# Substitutions in a minibinder against a CipC-like antibiotic response protein

The target is a eukaryotic CipC-like antibiotic response protein.

Target sequence: MFGFHEDAHAQVYGGKTHHSSWSHELIAGAAAFEAMKSYERQSGGNHQLSKEIFAGLAATEADKLFETHGLDGLDRERAKHEAQKQAEALYDQKYS

Starting binder: NRVKEQASYALANRELPKKVLGEVLSRAPGLKDESKKDLKKLIKLGDKLFKTQDDIKKIYNKSDKKLLKLIKKFSKVSTAFFETVLRIIKAN

Structure prediction before any mutation:
Amino acid sequence: MFGFHEDAHAQVYGGKTHHSSWSHELIAGAAAFEAMKSYERQSGGNHQLSKEIFAGLAATEADKLFETHGLDGLDRERAKHEAQKQAEALYDQKYS
Amino acid sequence: NRVKEQASYALANRELPKKVLGEVLSRAPGLKDESKKDLKKLIKLGDKLFKTQDDIKKIYNKSDKKLLKLIKKFSKVSTAFFETVLRIIKAN
Repeated sequence: MFGFHEDAHAQVYGGKTHHSSWSHELIAGAAAFEAMKSYERQSGGNHQLSKEIFAGLAATEADKLFETHGLDGLDRERAKHEAQKQAEALYDQKYS
Repeated sequence: NRVKEQASYALANRELPKKVLGEVLSRAPGLKDESKKDLKKLIKLGDKLFKTQDDIKKIYNKSDKKLLKLIKKFSKVSTAFFETVLRIIKAN
């Protein structure tokens, strides 16, 4: 189990922390993990997801967090970019 | 400048949606008929995304207020683009 990403996901999506304490890295890690879970849930296990599609889905999950929370002091596009990088890392770890 | 930093991140994001669009298009012959409308929508969203990036680049050093509006448009179009990708994948 990939500890950082699962932990970040629990903090953000699991209600373990308040969004005023979130960082770009925490949002990115949580969003990347949520994208992985969401894809697996919706695709029925289809293994044709590319690294690029996965990265884009992670950025989209990060964007949704900005739409649903007051993330004062955080840069939306930076968090999305970091989510793409975290998703690429998860992808490489899972399929290498 | 935070607005310009965000613009730079938005501009750096051009290659990813371009590659994703190409990948989905390469799969187009095998897509179910129900996804044909979403494929057309995806192409239009891609064009709008790239035009928004071009607009950001054009005014990058001119107006932070206009740049912020374009960054917000980029985010909205980008989300719609990738949600459309996910719908196509889910259906096929």

All structures and binding effects described here come from computation, not from measurement.

## Trial 1: E23R/F82L

The predicted effect of E23R/F82L on the starting design is negative. On binder helix 2, E23 hydrogen-bonds to target S50 and lies against I53, whereas R23 only rests against S50. On helix 4, L82 keeps the contact with target G56 and adds T60, but binder E83 loses its salt bridge to target K64. These losses may outweigh any relief from removing a negative charge near target E52.

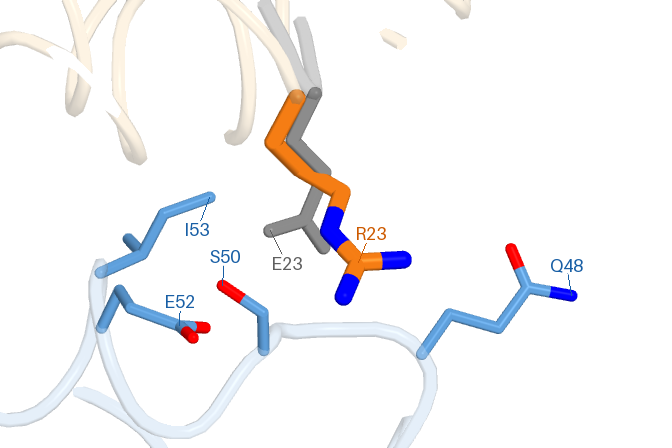
E23R, with the old side chain in gray, the new one in orange, and target Q48, S50, E52 and I53 in blue. Dashes in these pictures mark polar contacts in a single prediction; some don't hold up in repeat predictions, and the text doesn't count them.

## Trial 2: Q6G/V20A

Q6G/V20A has a negative predicted effect. Q6, on binder helix 1, hydrogen-bonds to the backbone of target R76 and E77, while V20, on helix 2, sits against target E52 and I53. Glycine and alanine only graze the target, so shortening either side chain could account for the drop.

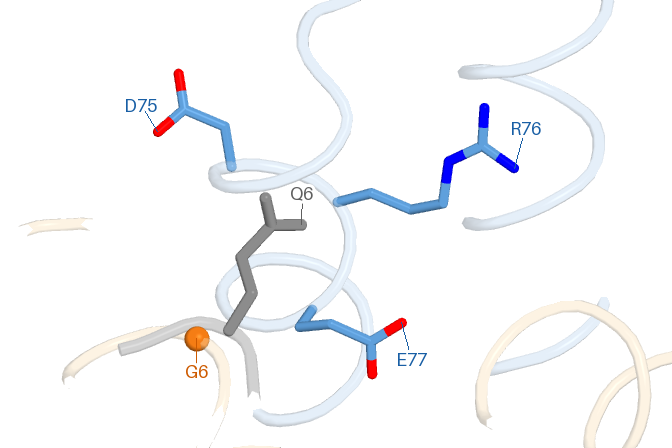
Q6G beside target D75, R76 and E77.

## Trial 3: R2F/L86M

For R2F/L86M, the predicted effect is strongly negative. On binder helix 1, R2 forms a salt bridge with target D75 and a hydrogen bond to the L74 backbone; phenylalanine replaces these with a nonpolar contact on L74. On helix 4, M86 meets target L57 just as leucine does. The contacts alone do not explain so large a drop.

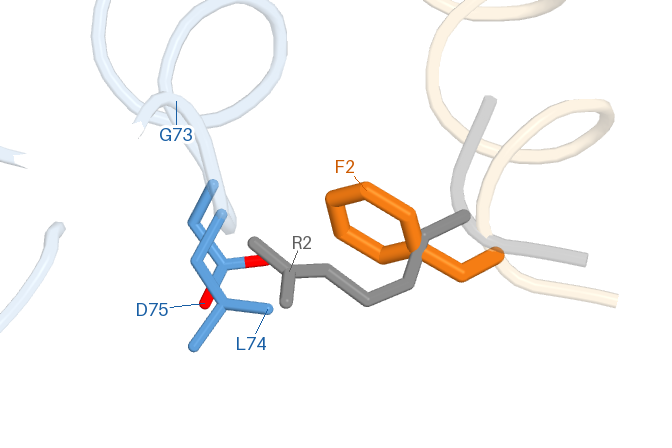
R2F near target G73, L74 and D75.

## Trial 4: Y9K/A10R

Y9K/A10R gives a strongly negative predicted effect, and the binder can no longer be placed reliably. In the running best, Y9 on helix 1 lies across target E77, R78 and H81, and binder A10 just reaches E77. Losing the broad aromatic surface, or fitting a long arginine beside it, may disrupt this patch.

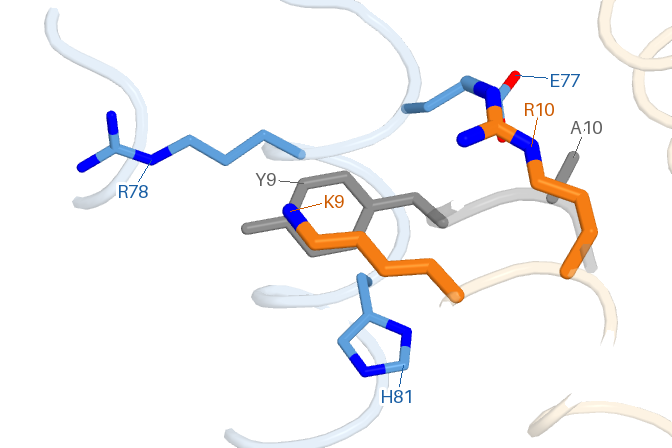
Y9K/A10R with target E77, R78 and H81.

## Trial 5: A10V/S78F

With A10V/S78F, the predicted effect is positive. On binder helix 1, valine turns a marginal contact with target E77 into a firm one. On helix 4, S78 hardly reaches target T60 and K80, whereas F78 settles against A59 and K80. The added nonpolar bulk plausibly fills spare room, although binder F74 and S75 lose their hold on target E77, and binder T79 on target T60. Both substitutions enter the running best, with their separate contributions unknown.

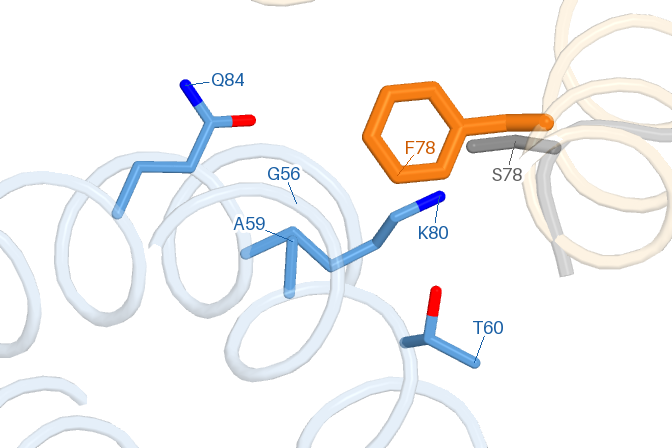
S78F among target G56, A59, T60, K80 and Q84.

## Trial 6: L16S/E23S

The predicted effect of L16S/E23S is strongly negative, with no dependable binding arrangement. Both positions lie on binder helix 2, where L16 contacts target E52, A55 and Q84, and E23 hydrogen-bonds to target S50. Serine probably offers too little surface to replace leucine and too little reach to replace glutamate.

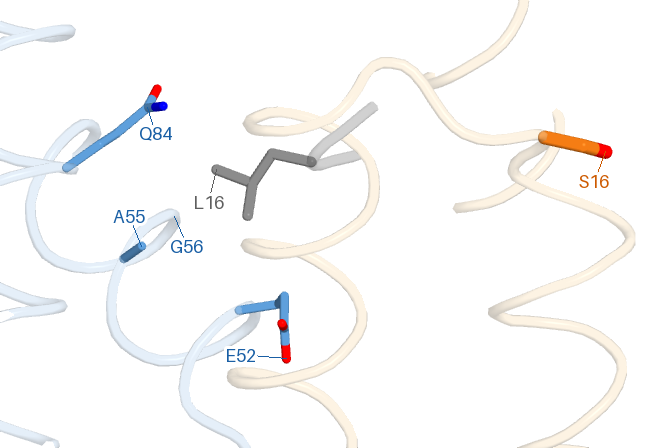
L16S laid onto the earlier design's pose, near target E52, A55, G56 and Q84.

## Trial 7: V10R/V85F

V10R/V85F has a strongly negative predicted effect and leaves the binder's placement uncertain. In the running best, V10 on helix 1 meets target E77, and V85 on helix 4 meets target I53. Both replacements are much larger and may crowd the interface. Arginine at position 10 has now appeared in two unfavorable pairs, despite the acidic target residue nearby.

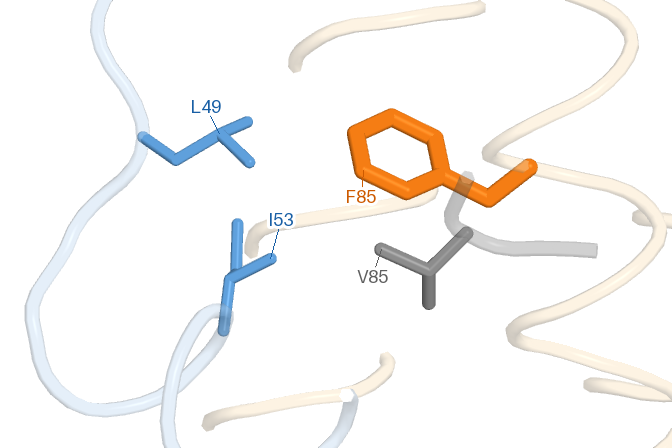
V85F beside target L49 and I53.

## Trial 8: R2D/R27V

For R2D/R27V, the predicted effect is neutral, so the running best stays. Binder R2 forms a salt bridge with target D75 and a hydrogen bond to the G73 backbone, while D2 only skims D75. On helix 2, V27 gives up the arginine's hydrogen bond to the target Q48 backbone. These arginine contacts appear dispensable, which argues against the lost salt bridge as the explanation for trial 3.

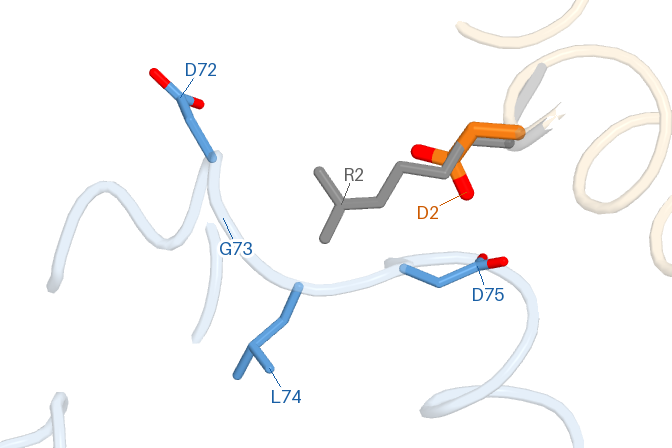
R2D near target D72, G73, L74 and D75.

## Trial 9: R2I/E23L

R2I/E23L produces a strongly negative predicted effect, and no reliable complex emerges. Neither new side chain can reproduce the polar contacts, those of binder R2 with target G73 and D75 or of binder E23 with target S50. Since position 2 tolerates aspartate, E23L is a plausible cause, though a hydrophobic residue at position 2 may also be costly.

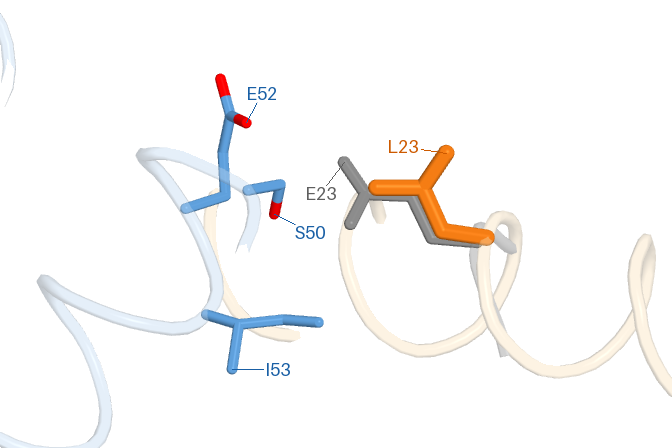
E23L laid onto the earlier design's pose, beside target S50, E52 and I53.

## Trial 10: Q6E/K90I

The predicted effect of Q6E/K90I is positive. On binder helix 1, E6 keeps the hydrogen bonds to the backbone of target R76 and E77, adds R78, and also reaches L74. A target helix begins here, and a carboxylate suits the free backbone NH groups at such a helix end.

On binder helix 4, I90 trades the lysine's hydrogen bond to target Q42 for broader contact with Y39, Q42 and S43. Binder T79 also regains target T60. Either substitution could drive the gain, and both join the running best.

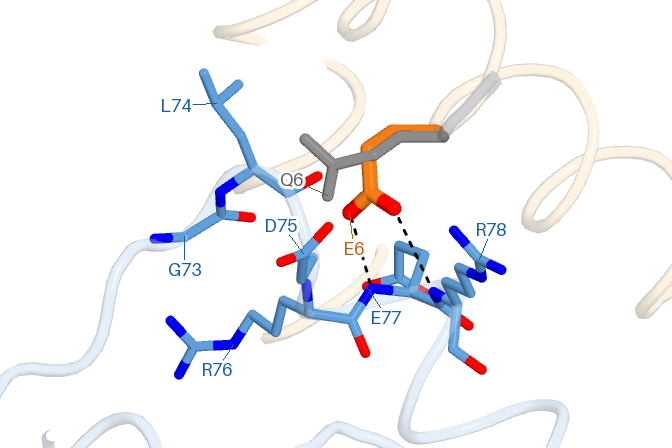
Q6E alongside target residues G73 through R78.

## Trial 11: L16A/F82L

L16A/F82L has a negative predicted effect. Alanine on binder helix 2 loses the leucine's contacts with target E52, A55 and Q84. On helix 4, L82 keeps target G56 and adds L57, but binder F78 parts from target K80. The lost L16 surface is a likely cost, although F82L also belongs to the unfavorable pair in trial 1.

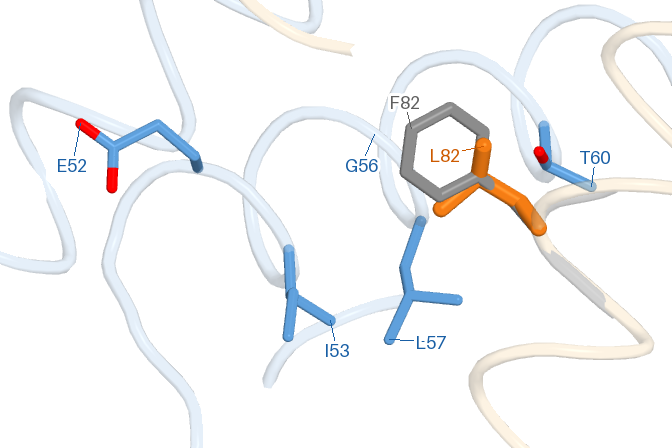
F82L among target I53, G56, L57 and T60.

## Trial 12: V20E/F74I

With V20E/F74I, the predicted effect is strongly negative, and the binding geometry is unresolved. F74, on binder helix 4, has only a glancing contact with target E77 to lose. V20, on helix 2, lies against target E52 and I53, so glutamate there would face both a like charge and a hydrophobic side chain. That mismatch seems the likelier cause.

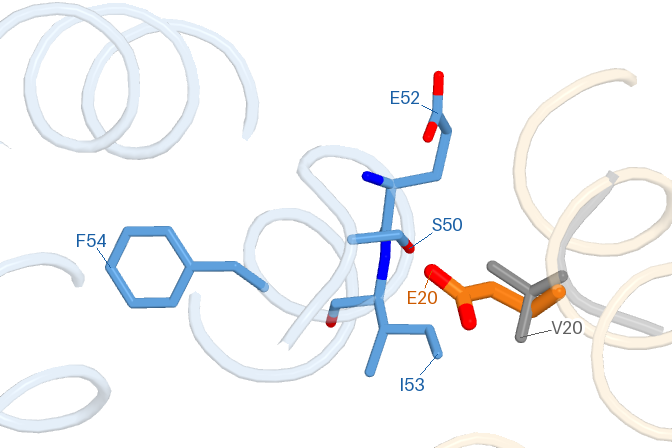
V20E laid onto the earlier design's pose, near target S50, E52, I53 and F54.

## Trial 13: R27K/F74Y

R27K/F74Y is neutral in its predicted effect and is not carried forward. In the running best, R27 on helix 2 just brushes target Q48, as F74 on helix 4 does target E77. Neither replacement keeps a steady contact, consistent with conservative changes at the edge of the interface.

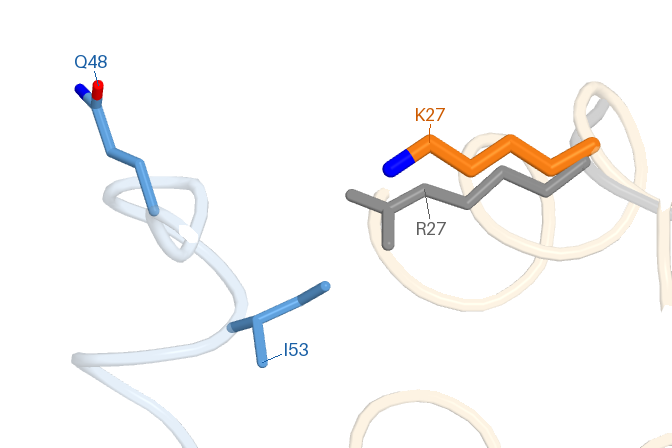
R27K near target Q48 and I53.

## Trial 14: E6Q/V20Y

For E6Q/V20Y, the predicted effect is strongly negative, with no trustworthy placement of the binder. E6Q removes the charge facing the backbone of target R76 to R78, but earlier designs dock with glutamine there. Suspicion therefore falls more on V20Y, whose ring may be too large for the space against target E52 and I53.

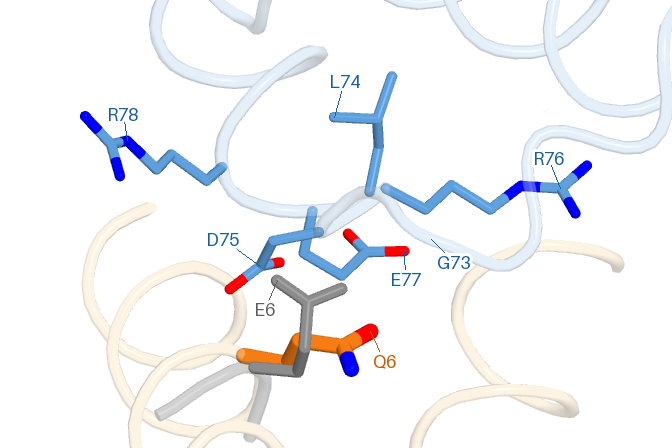
E6Q alongside target residues G73 through R78.

## Trial 15: V3M/E6W

The predicted effect of V3M/E6W, both on binder helix 1, is negative. W6 still lies against target D75 and E77 and hydrogen-bonds to D75, but the bonds to the backbone of R76, E77 and R78 disappear. Tryptophan has no oxygen to accept them, which probably contributes. Binder M3 loses only a faint contact with target L74, while binder F78 loses target K80.

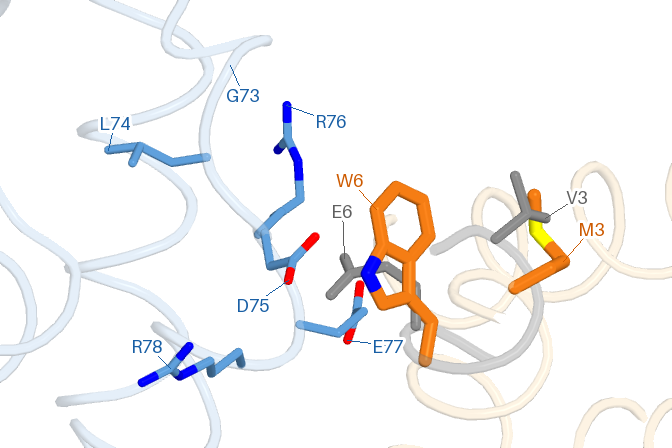
V3M/E6W with target residues G73 through R78.

## Trial 16: S75K/I89H

S75K/I89H, both on binder helix 4, gives a strongly negative predicted effect. K75 exchanges the serine's hydrogen bond to target D63 for a salt bridge with E67, but comes close to the positive charge of target R76. H89 leaves target I53 for Y39 and L49, hydrogen-bonding to Y39. Repulsion and lost hydrophobic cover on I53 may outweigh the new polar contacts.

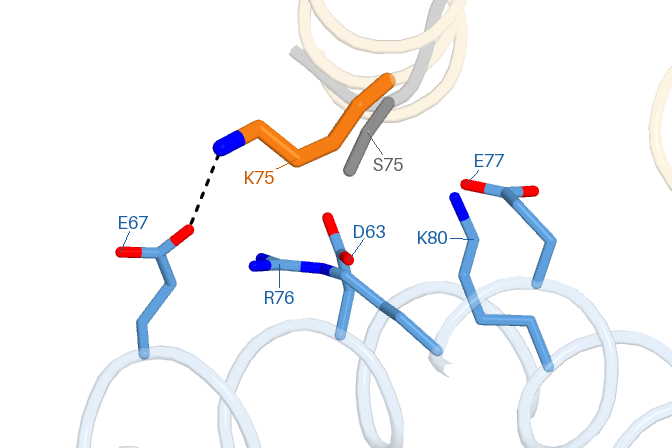
S75K among target D63, E67, R76, E77 and K80.

## Trial 17: K19Y/E23L

K19Y/E23L has a strongly negative predicted effect. In the running best, these helix 2 residues face target S50, E52 and I53. Binder Y19 instead meets target S38 and E61, and binder L23 meets T60 and E61, indicating a different docking arrangement. Removing the polar side chains near S50 and E52 may leave helix 2 poorly anchored.

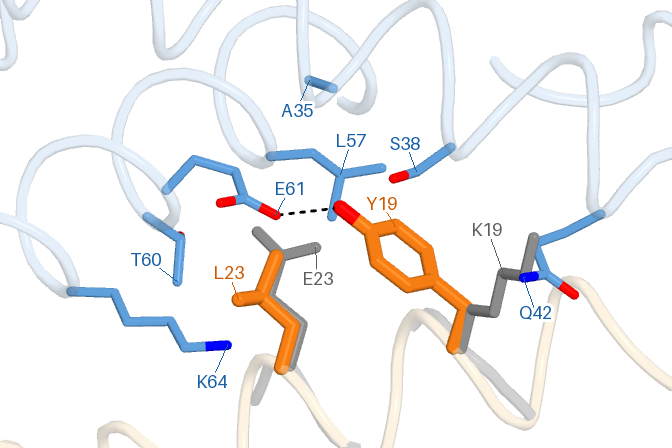
K19Y/E23L with the old binder laid onto the new pose, near target S38, T60 and E61.

## Trial 18: F78Y/I89L

With F78Y/I89L, the predicted effect is neutral, and neither substitution is kept. On binder helix 4, Y78 preserves the ring's contacts with target A59 and K80 and adds a hydrogen bond to Q84, while L89 still covers target I53. The new bond brings no evident net gain, perhaps because it merely replaces bonds to water.

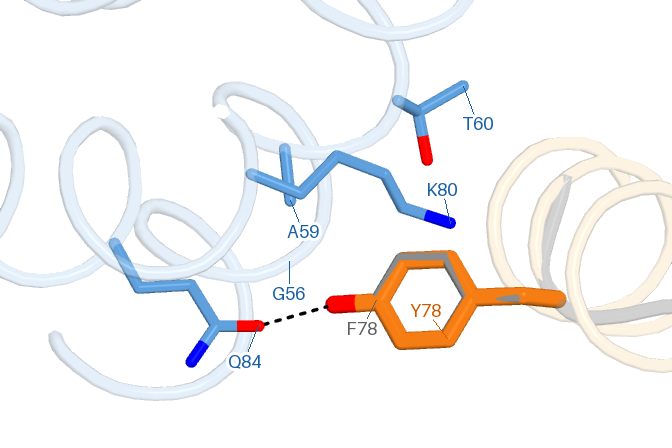
F78Y among target A59, K80 and Q84.

## Trial 19: F74Y/F82M

The predicted effect of F74Y/F82M is neutral, leaving the running best unchanged. On binder helix 4, Y74 drops a marginal contact with target E77, and M82 extends from target G56 to I53 and L57. Binder E23 and T79 lose contact with target I53 and T60, respectively, which may offset the methionine's wider reach.

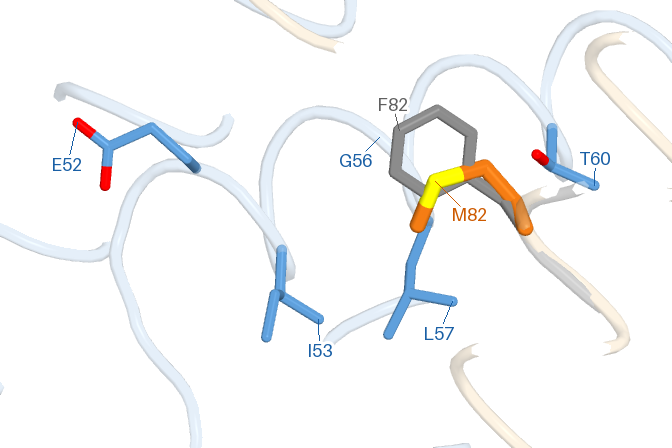
F82M among target I53, G56, L57 and T60.

## The overall best design

The best design carries Q6E/A10V/S78F/K90I, from trials 5 and 10. Its predicted binding improves on the start, and its interface is modelled with confidence.

Final sequence: NRVKEEASYVLANRELPKKVLGEVLSRAPGLKDESKKDLKKLIKLGDKLFKTQDDIKKIYNKSDKKLLKLIKKFSKVFTAFFETVLRIIIAN

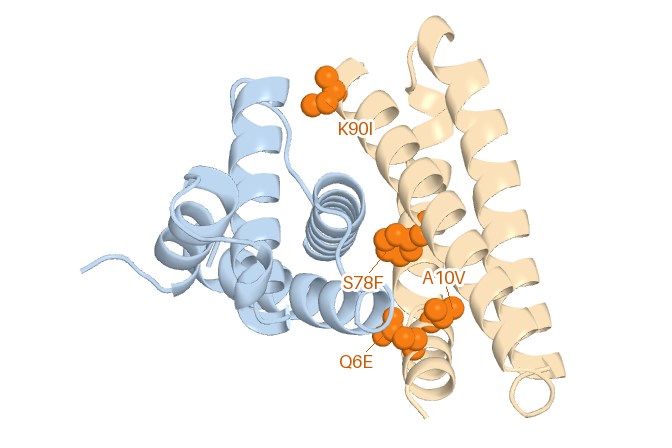
The final complex, with the target in pale blue, the binder in pale orange, and side chains that differ from the start as orange spheres.

## What this target wants from a binder

Because every trial pairs two substitutions, preferences at single positions are inferences. On binder helix 1, the predictions favor glutamate at position 6 to accept hydrogen bonds from the backbone of target R76 to R78, with an aromatic Y9 and a compact V10 against target E77.

On helix 2, they favor leucine at 16, valine at 20 against target E52 and I53, and glutamate at 23 to hydrogen-bond with target S50. Every pair that replaces E23 fares worse, despite its closeness to target E52.

On helix 4, they favor a largely hydrophobic face: an aromatic ring at 78 against target A59 and K80, phenylalanine or methionine at 82 over target G56, aliphatic residues at 85 and 89 on target I53, and isoleucine at 90 against target Y39, Q42 and S43. Binder positions 27 and 74 seem more forgiving.

The predictions disfavor shrinking binder residues 6, 16 or 20, adding much bulk at 10, 20 or 85, and making position 2 hydrophobic. They also argue against glutamate at 20 or lysine at 75, each of which would sit near a like charge on the target.